Q: What is the target?

A: A bacterial ATP-binding protein, possibly just one domain of it. The site combines a helical face with the edge of a neighbouring sheet. Every structure and binding outcome here is a prediction from modelled complexes, not a measurement.

Q: The target sequence is: MTEALEKEAEDNDLKMGIANNIFTIFIELSQNMMNYSKSKNIQNKASAKSGLIIVGKDAFNNYYIHSQNIISLEDKVKLEKKLETIMTLDKEGIKKKYRELRREGREKHSLGAGIGFYEIAKRCDKFNYEFELINKKRFYFTFKTFINTN

The starting minibinder, with 93 residues, is: MRRIIIYFRNRKRRERVYDDDDDDDLSPLSRLARVLARRFNKRFPGFALEAVIVRKKDGTDLFVFAYDDLEEELRRLLEEDEEYEIIFPFDFE

Modelled complex:
């Protein structure tokens, strides 16, 4: 108990490299939700966006970061195309494509919309995605990442 | 130092559930969640943050960020037969 309170001021439970991966995945998934998310409820001024991100740890001390939000059919088509491309690559291919997109972004003074998923893919050990139809215009988009800490 | 205060925002749901959690026994995931919440607020100022800790039946904790209808979204991600308890809230720096 004595040292636990001191660790609240610092993140001492994770190696710095793993913590940075979790943080980066979390931020990239958050950015994705802000770019694509649609609301089921048209309510207040705070934003009608819907979605959540879960950060959890399994029994073997490995971490997972899952997200789910609602997207339009148009965005489902775009996302599916990007994700299918990423799924054809092994880890080295992902790293190579990430470097290419990074360089192109600097040359054009903007980062392309697709680099975020390459950022995620290179920082986790496994990932999966699903699209689930809600109605003609809306899908649940689920993205799941897994980080092995062993 | 910043606080993240988490409320249910749903006109038809029950009142906020406050946990009687002690400061003495925060899980490692709770400490990570505080770092994530601080960095989220720094990165995306002006967005409303709803976040809770969900304790599953097996005792593991999840940190959950949500923008709307948190309870409904949680049911979608948790397995249908899973039981959970919502734990509220913690102070941030």
């Amino acid at each position: 108990m004595t040292e636990a309170l001191e660790k609240e001021a610092e993140d001492n439970d994770l190696k710095m490299g793993i913590a940075n991966n979790i943080f980066t995945i979390f931020i990239e998934l958050s950015q994705n939700m802000m770019n694509y998310s649609k609301s089921k409820n048209i309510q207040n001024k705070a934003s009608a966006k819907s979605g959540l991100i879960i950060v959890g740890k399994d029994a073997f001390n490995n971490y997972y970061i899952h997200s789910q939000n609602i997207i339009s059919l148009e965005d489902k088509v775009k996302l599916e195309k990007k994700l299918e491309t990423i799924m054809t690559l092994d880890k080295e291919g992902i790293k190579k494509k990430y470097r290419e997109l990074r360089r192109e972004g600097r040359e054009k003074h903007s980062l392309g919309a697709g680099i975020g998923f390459y950022e995620i893919a290179k920082r986790c050990d496994k990932f999966n995605y699903e699209f689930e139809l809600i109605n003609k215009k809306r899908f649940y988009f689920t993205f799941k990442t897994f980080i092995n800490t062993n | 130092m910043r606080r993240i205060i988490i409320y249910f925002r749903n006109r038809k749901r029950r009142e906020r559930v406050y946990d009687d959690d002690d400061d003495d026994d925060l899980s490692p995931l709770s400490r990570l969640a505080r770092v994530l919440a601080r960095r989220f607020n720094k990165r995306f100022p002006g967005f409303a943050l709803e976040a809770v800790i969900v304790r599953k039946k097996d005792g593991t904790d999840l940190f959950v960020f949500a923008y709307d209808d948190l309870e409904e979204e949680l049911r979608r991600l948790l397995e249908e037969d899973e039981e959970y308890e919502i734990i509220f809230p913690f102070d941030f720096e």

How do they meet?

A: The binder's second helix lies against the target's F23, F26, I27 and M34. Its fourth strand pairs with the target's backbone at I53 and V55, and its third helix rests on the sheet around the target's L52. Each candidate makes one change to the incumbent, the best binder so far.

Q: E73, in the binder's third helix, touches the target's L52. What does E73L do to affinity?

A: It reduces predicted affinity, and no reliable pose emerges. Leucine looks a natural partner for L52, but this position may need a polar side chain.

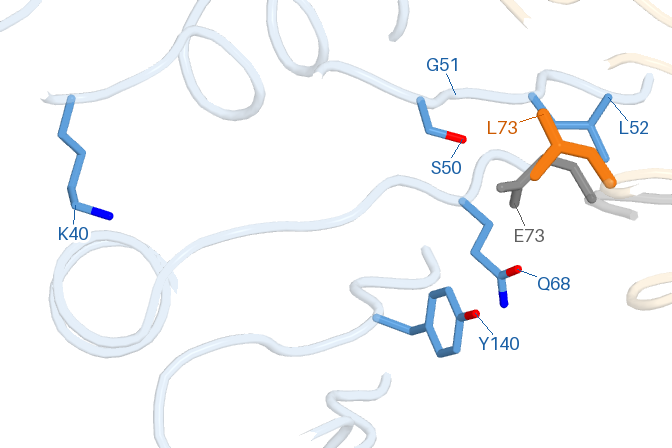
E73L near the target's K40, G51 and L52, with the old side chain gray, the new one orange and target residues blue. The close-ups each come from a single predicted structure, whose polar contacts are dashed; the description keeps to bonds found in a majority of the models.

Q: In the same helix, R76 forms a salt bridge with the target's E132, hydrogen-bonds to Q68 and lies against Q68 and Y140. How does R76I affect the bound state?

A: The modelled bound state is destabilised, leaving the binder's placement uncertain. Isoleucine is short and uncharged, so it presumably cannot replace either polar link.

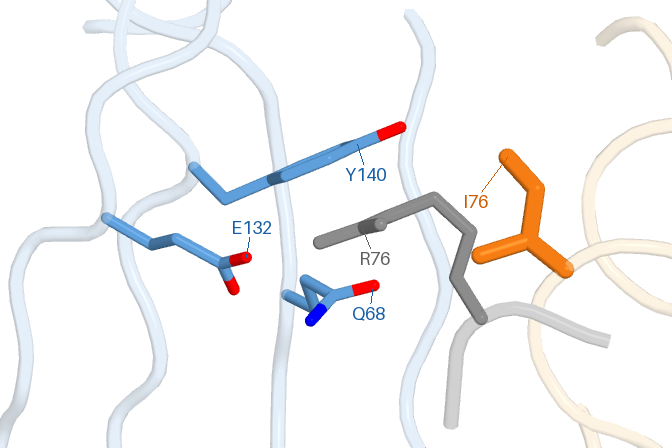
R76I with the target's Q68, E132 and Y140.

Q: The binder's loop residue Y67 touches the target's M33 and G51, with a backbone hydrogen bond to G51. Is Y67F an upgrade or a downgrade?

A: A predicted upgrade, and the new incumbent. F67 keeps the backbone bond and the M33 contact and meets the target's S50, while the binder's V35 picks up the target's E8. Dropping the hydroxyl probably suits the greasy surroundings of the methionine.

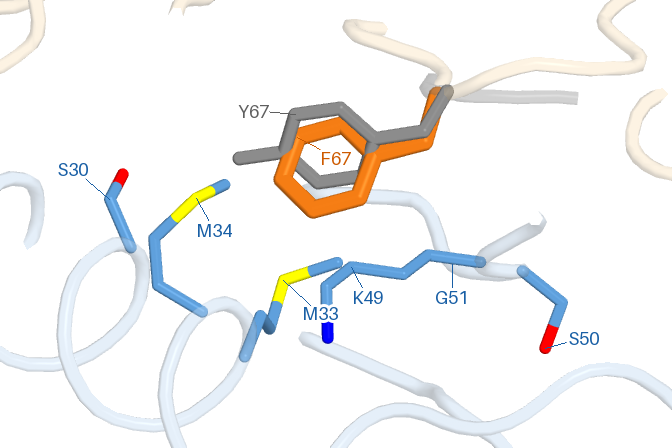
Y67F among the target's M33, M34, S50 and G51.

Q: F65, on the binder's fourth strand, leans on the target's F26 and pairs its backbone with I53. What happens to affinity with F65Y?

A: Predicted affinity drops sharply, with no dependable pose. The added hydroxyl may be pushed into a tight, nonpolar space, where it would lose water without finding a partner.

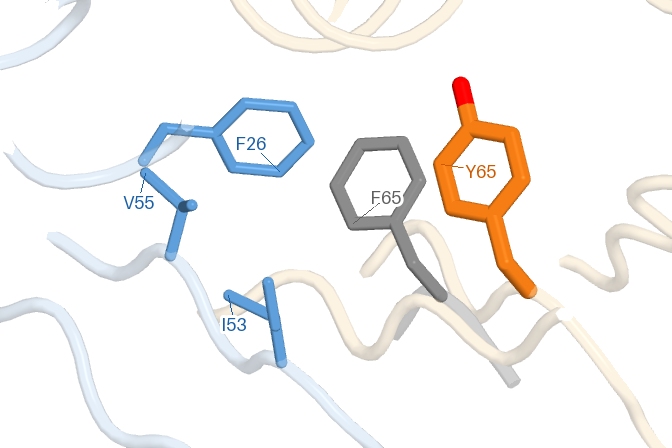
F65Y beside the target's F26, I53 and V55.

Q: Its neighbour V64 only grazes the target's I53 and I54. How would you characterise the bound state with V64M?

A: It is predicted to be less stable. M64 reaches the target's L52, but the salt bridge from the binder's E72 to the target's K40 disappears. Branched valine favours strands, and that may matter more than extra reach.

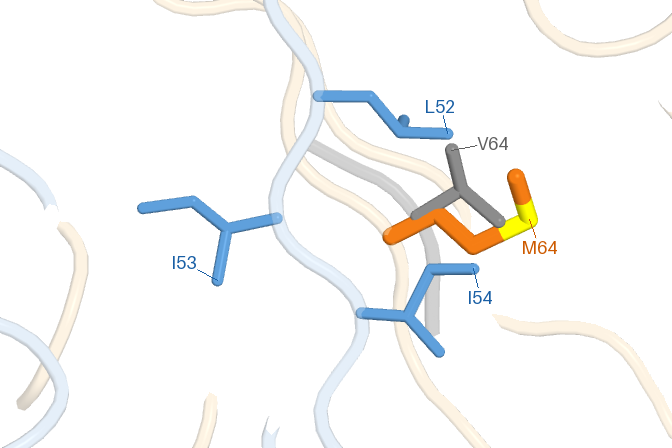
V64M opposite the target's L52, I53 and I54.

Q: Back to the binder's F65, with its ring on the target's F26 and its backbone bonded to I53. Is F65A a step up or down?

A: A large step up in the predictions, and it becomes the incumbent. A65 keeps only the backbone bond. Elsewhere, the binder's R39 gains a hydrogen bond to the target's N20, and both R39 and the binder's F44 settle against the target's I27. The bulky ring may have been keeping the helices from closing together.

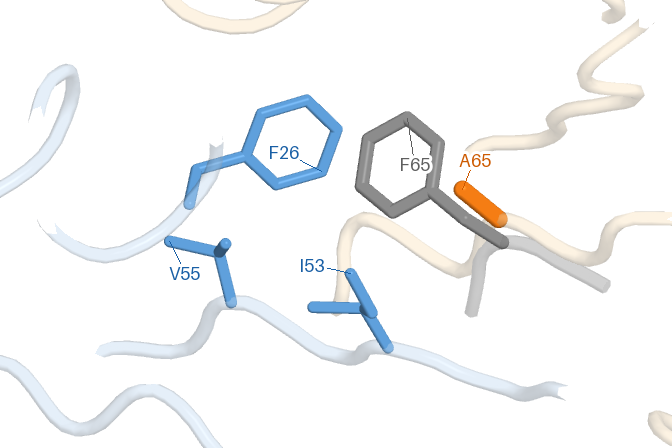
F65A with the target's F26, I53 and V55.

Q: The binder's D69 sits in a loop and has no lasting target contact. What does D69P do to affinity?

A: It greatly reduces predicted affinity. P69 makes no steady contact either. The binder's F47, L74 and R76 actually gain contacts with the target's K49, L52 and E132, respectively, so contacts do not explain the loss. Proline may constrain the loop unfavourably.

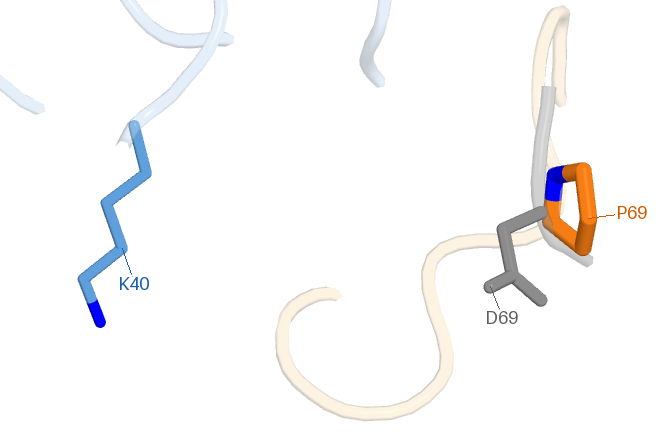
D69P and the target's K40.

Q: The binder's A65 contributes just its backbone bond to the target's I53. What is the impact of A65L on the bound state?

A: Its predicted stability is essentially unaltered, so alanine stays. The backbone bond survives. The binder's F67, E73 and L74 gain contacts along the target's S50 to L52, while its R39 and R43 leave the target's I27 and R39 loses N20. A medium-sized nonpolar group seems to fit by trading one set of contacts for another.

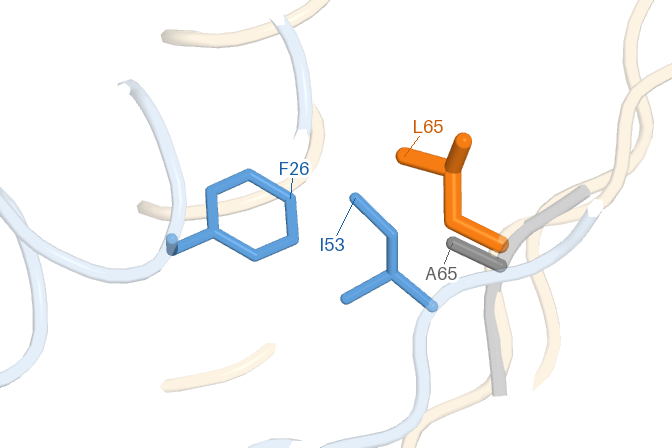
A65L next to the target's F26 and I53.

Q: F44, in the loop after the binder's second helix, covers the target's I27, S30, Q31 and M34. Is F44V an upgrade or a downgrade?

A: A large predicted downgrade. Of that patch, V44 touches only M34. The binder's L32 and V35 lose the target's F23, and its R39 loses N20, although new contacts appear with the target's M1, N12 and K49. Valine is probably too small to anchor this end of the helix.

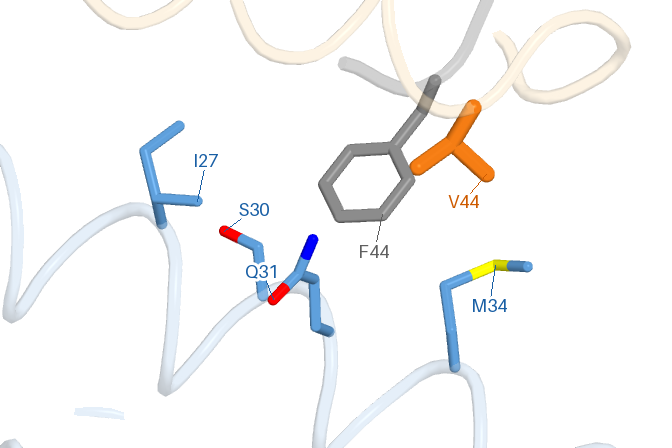
F44V over the target's I27, S30, Q31 and M34.

Q: How does affinity respond if the binder's A65, backbone-paired with the target's I53, undergoes A65R?

A: It is expected to fall steeply, and the complex has no trustworthy arrangement. Burying a long, charged side chain near the target's F26 is likely to be costly.

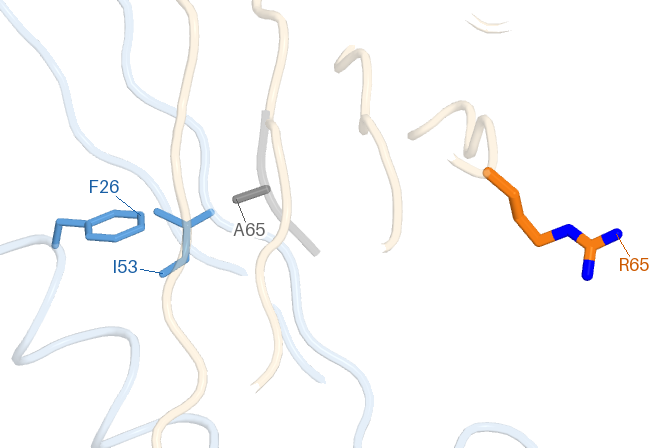
A65R, laid onto the earlier design's pose, beside the target's F26 and I53.

Q: Again the binder's F44, spanning the target's I27, S30, Q31 and M34. How does the bound state fare with F44M?

A: It is destabilised in the model. M44 holds Q31 and M34 but misses I27 and S30. The binder's F40 loses M34 and its R43 loses the hydrogen bond to Q31, though its L29 gains the target's V55. A flexible chain seems only a partial substitute for a broad ring.

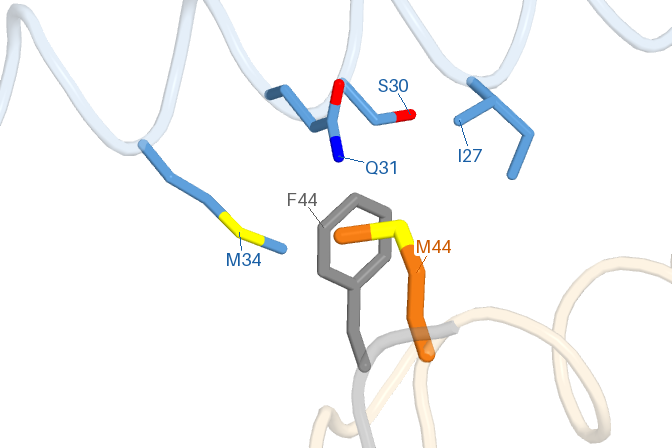
F44M against the target's I27, S30, Q31 and M34.

Q: In the incumbent, F67 rests on the target's S30, M33 and M34 and bonds to the G51 backbone. Is F67S better or worse for binding?

A: Far worse, by prediction, with no convincing pose. Serine could in principle make the same backbone bond, but it is small and polar and probably leaves the methionines uncovered.

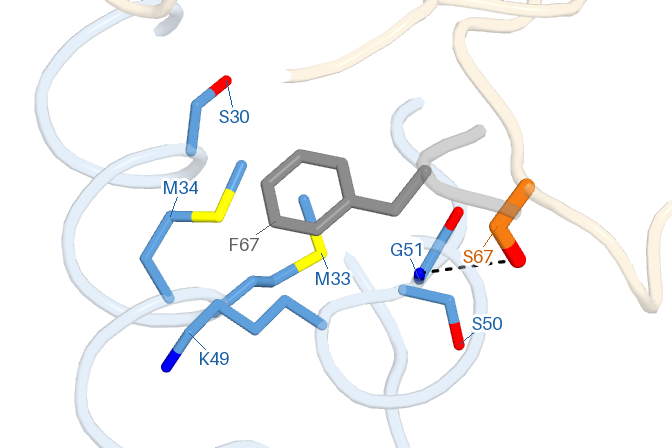
F67S near the target's S30, M33, M34 and G51.

Q: L32, in the binder's second helix, nestles against the target's F23 and Y63. What does L32M do to affinity?

A: It lowers computed affinity substantially, and the binder has no well-defined placement. Both side chains are hydrophobic, so leucine's compact, branched shape may be what suits these aromatic rings.

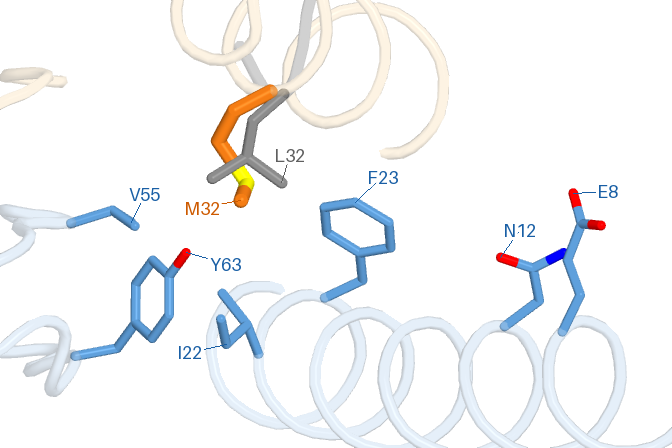
L32M with the target's I22, F23, V55 and Y63.

Q: L77, in the binder's third helix, now touches only the target's L52. How does L77Y affect the bound state?

A: The predicted bound state is stabilised, and this candidate takes over as incumbent. Y77 lies across the target's L52, I54 and H66 and hydrogen-bonds to H66. The binder's R76 forms its salt bridge with the target's E132 again, while its F67 loses the target's S30. Tyrosine seems to suit a surface that is greasy but has a polar partner within reach.

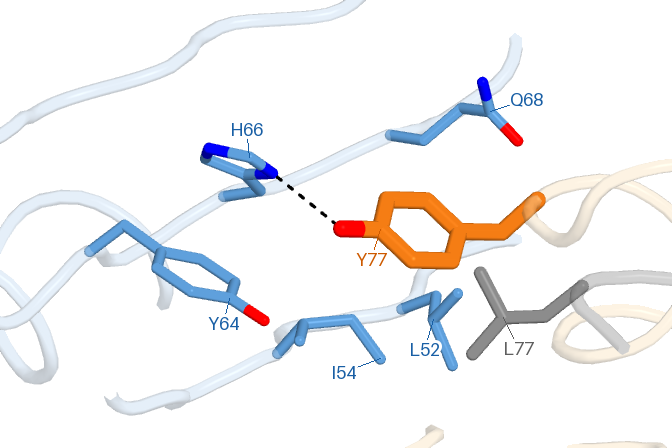
L77Y above the target's L52, I54 and H66.

Q: The binder's F67 now contacts the target's M33, M34 and K49, still with the backbone bond to G51. Is F67R an upgrade or a downgrade?

A: A major downgrade in predicted binding. R67 keeps K49 and the backbone bond but leaves both methionines, and the binder's L32 loses the target's Y63. Arginine probably gives up hydrophobic packing while placing a positive charge beside a lysine.

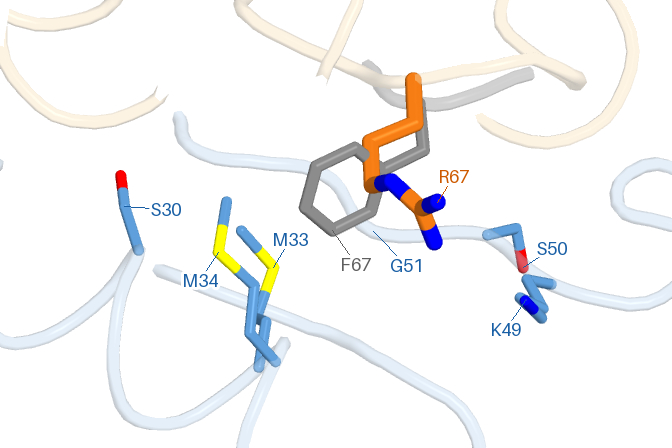
F67R among the target's M33, M34, K49 and G51.

Q: With the binder's A65 still meeting the target only through the I53 backbone bond, what does A65E do to affinity?

A: It cuts predicted affinity heavily. E65 retains that bond, touches the target's F26 and I53 and hydrogen-bonds to S30, but the pose shifts. The new hydrogen bond probably cannot repay the cost of burying a charge, consistent with tyrosine and arginine faring badly here.

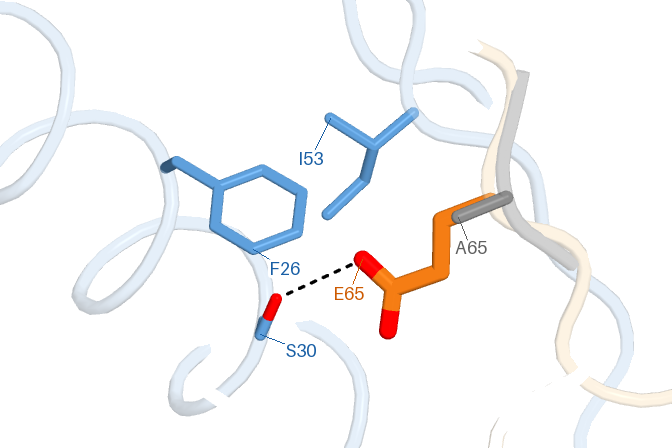
A65E with the target's F26, S30 and I53.

Q: What becomes of the bound state with F44I, replacing the binder's ring on the target's I27, S30, Q31 and M34?

A: It is strongly destabilised in the model, and no credible pose is found. As with valine and methionine, being hydrophobic appears insufficient without the breadth of a ring.

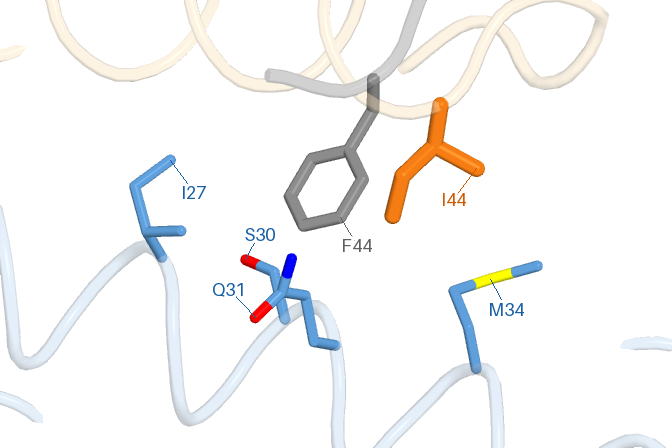
F44I facing the target's I27, S30, Q31 and M34.

Q: Which design is best overall?

A: The one carrying Y67F, F65A and L77Y. It is predicted to bind far better than the start, with a confidently modelled interface.

Its sequence is: MRRIIIYFRNRKRRERVYDDDDDDDLSPLSRLARVLARRFNKRFPGFALEAVIVRKKDGTDLFVAAFDDLEEELRRYLEEDEEYEIIFPFDFE

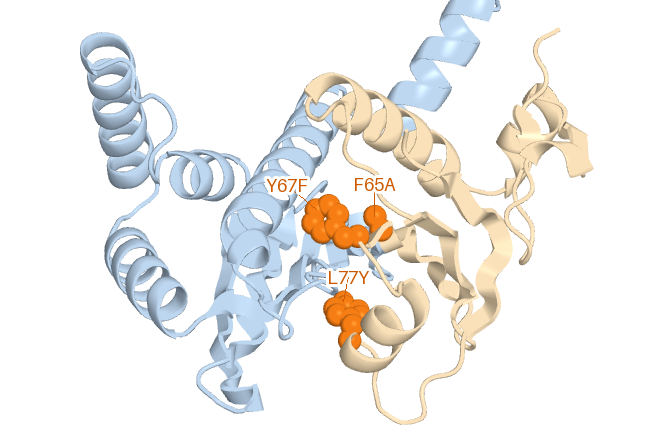
The final complex, with the target pale blue, the binder pale orange and the side chains that differ from the start as orange spheres.

Q: So what does this target want from a binder?

A: The predictions favour hydrophobic cover on the target's helical face: leucine at binder position 32 against F23 and Y63, phenylalanine at 44 across I27 to M34, and phenylalanine at 67 on M33 and M34. The binder's L36, F40, R39 and R43 also line this face, though no candidate varies them.

Along the sheet edge, they favour backbone pairing from binder positions 63, 65 and 67 to the target's V55, I53 and G51, with valine at 64 and a modest nonpolar side chain, alanine or leucine, at 65. Over the sheet, they favour the binder's E73 near the target's G51 and L52, its R76 paired with E132, and its Y77 bonded to H66.

They disfavour aromatic bulk or charge at binder position 65, polar replacements at 67, giving up the ring at 44, methionine at 32 or 64, greasy substitutes at 73 or 76, and proline at 69. Extra contacts alone do not guarantee better predicted binding.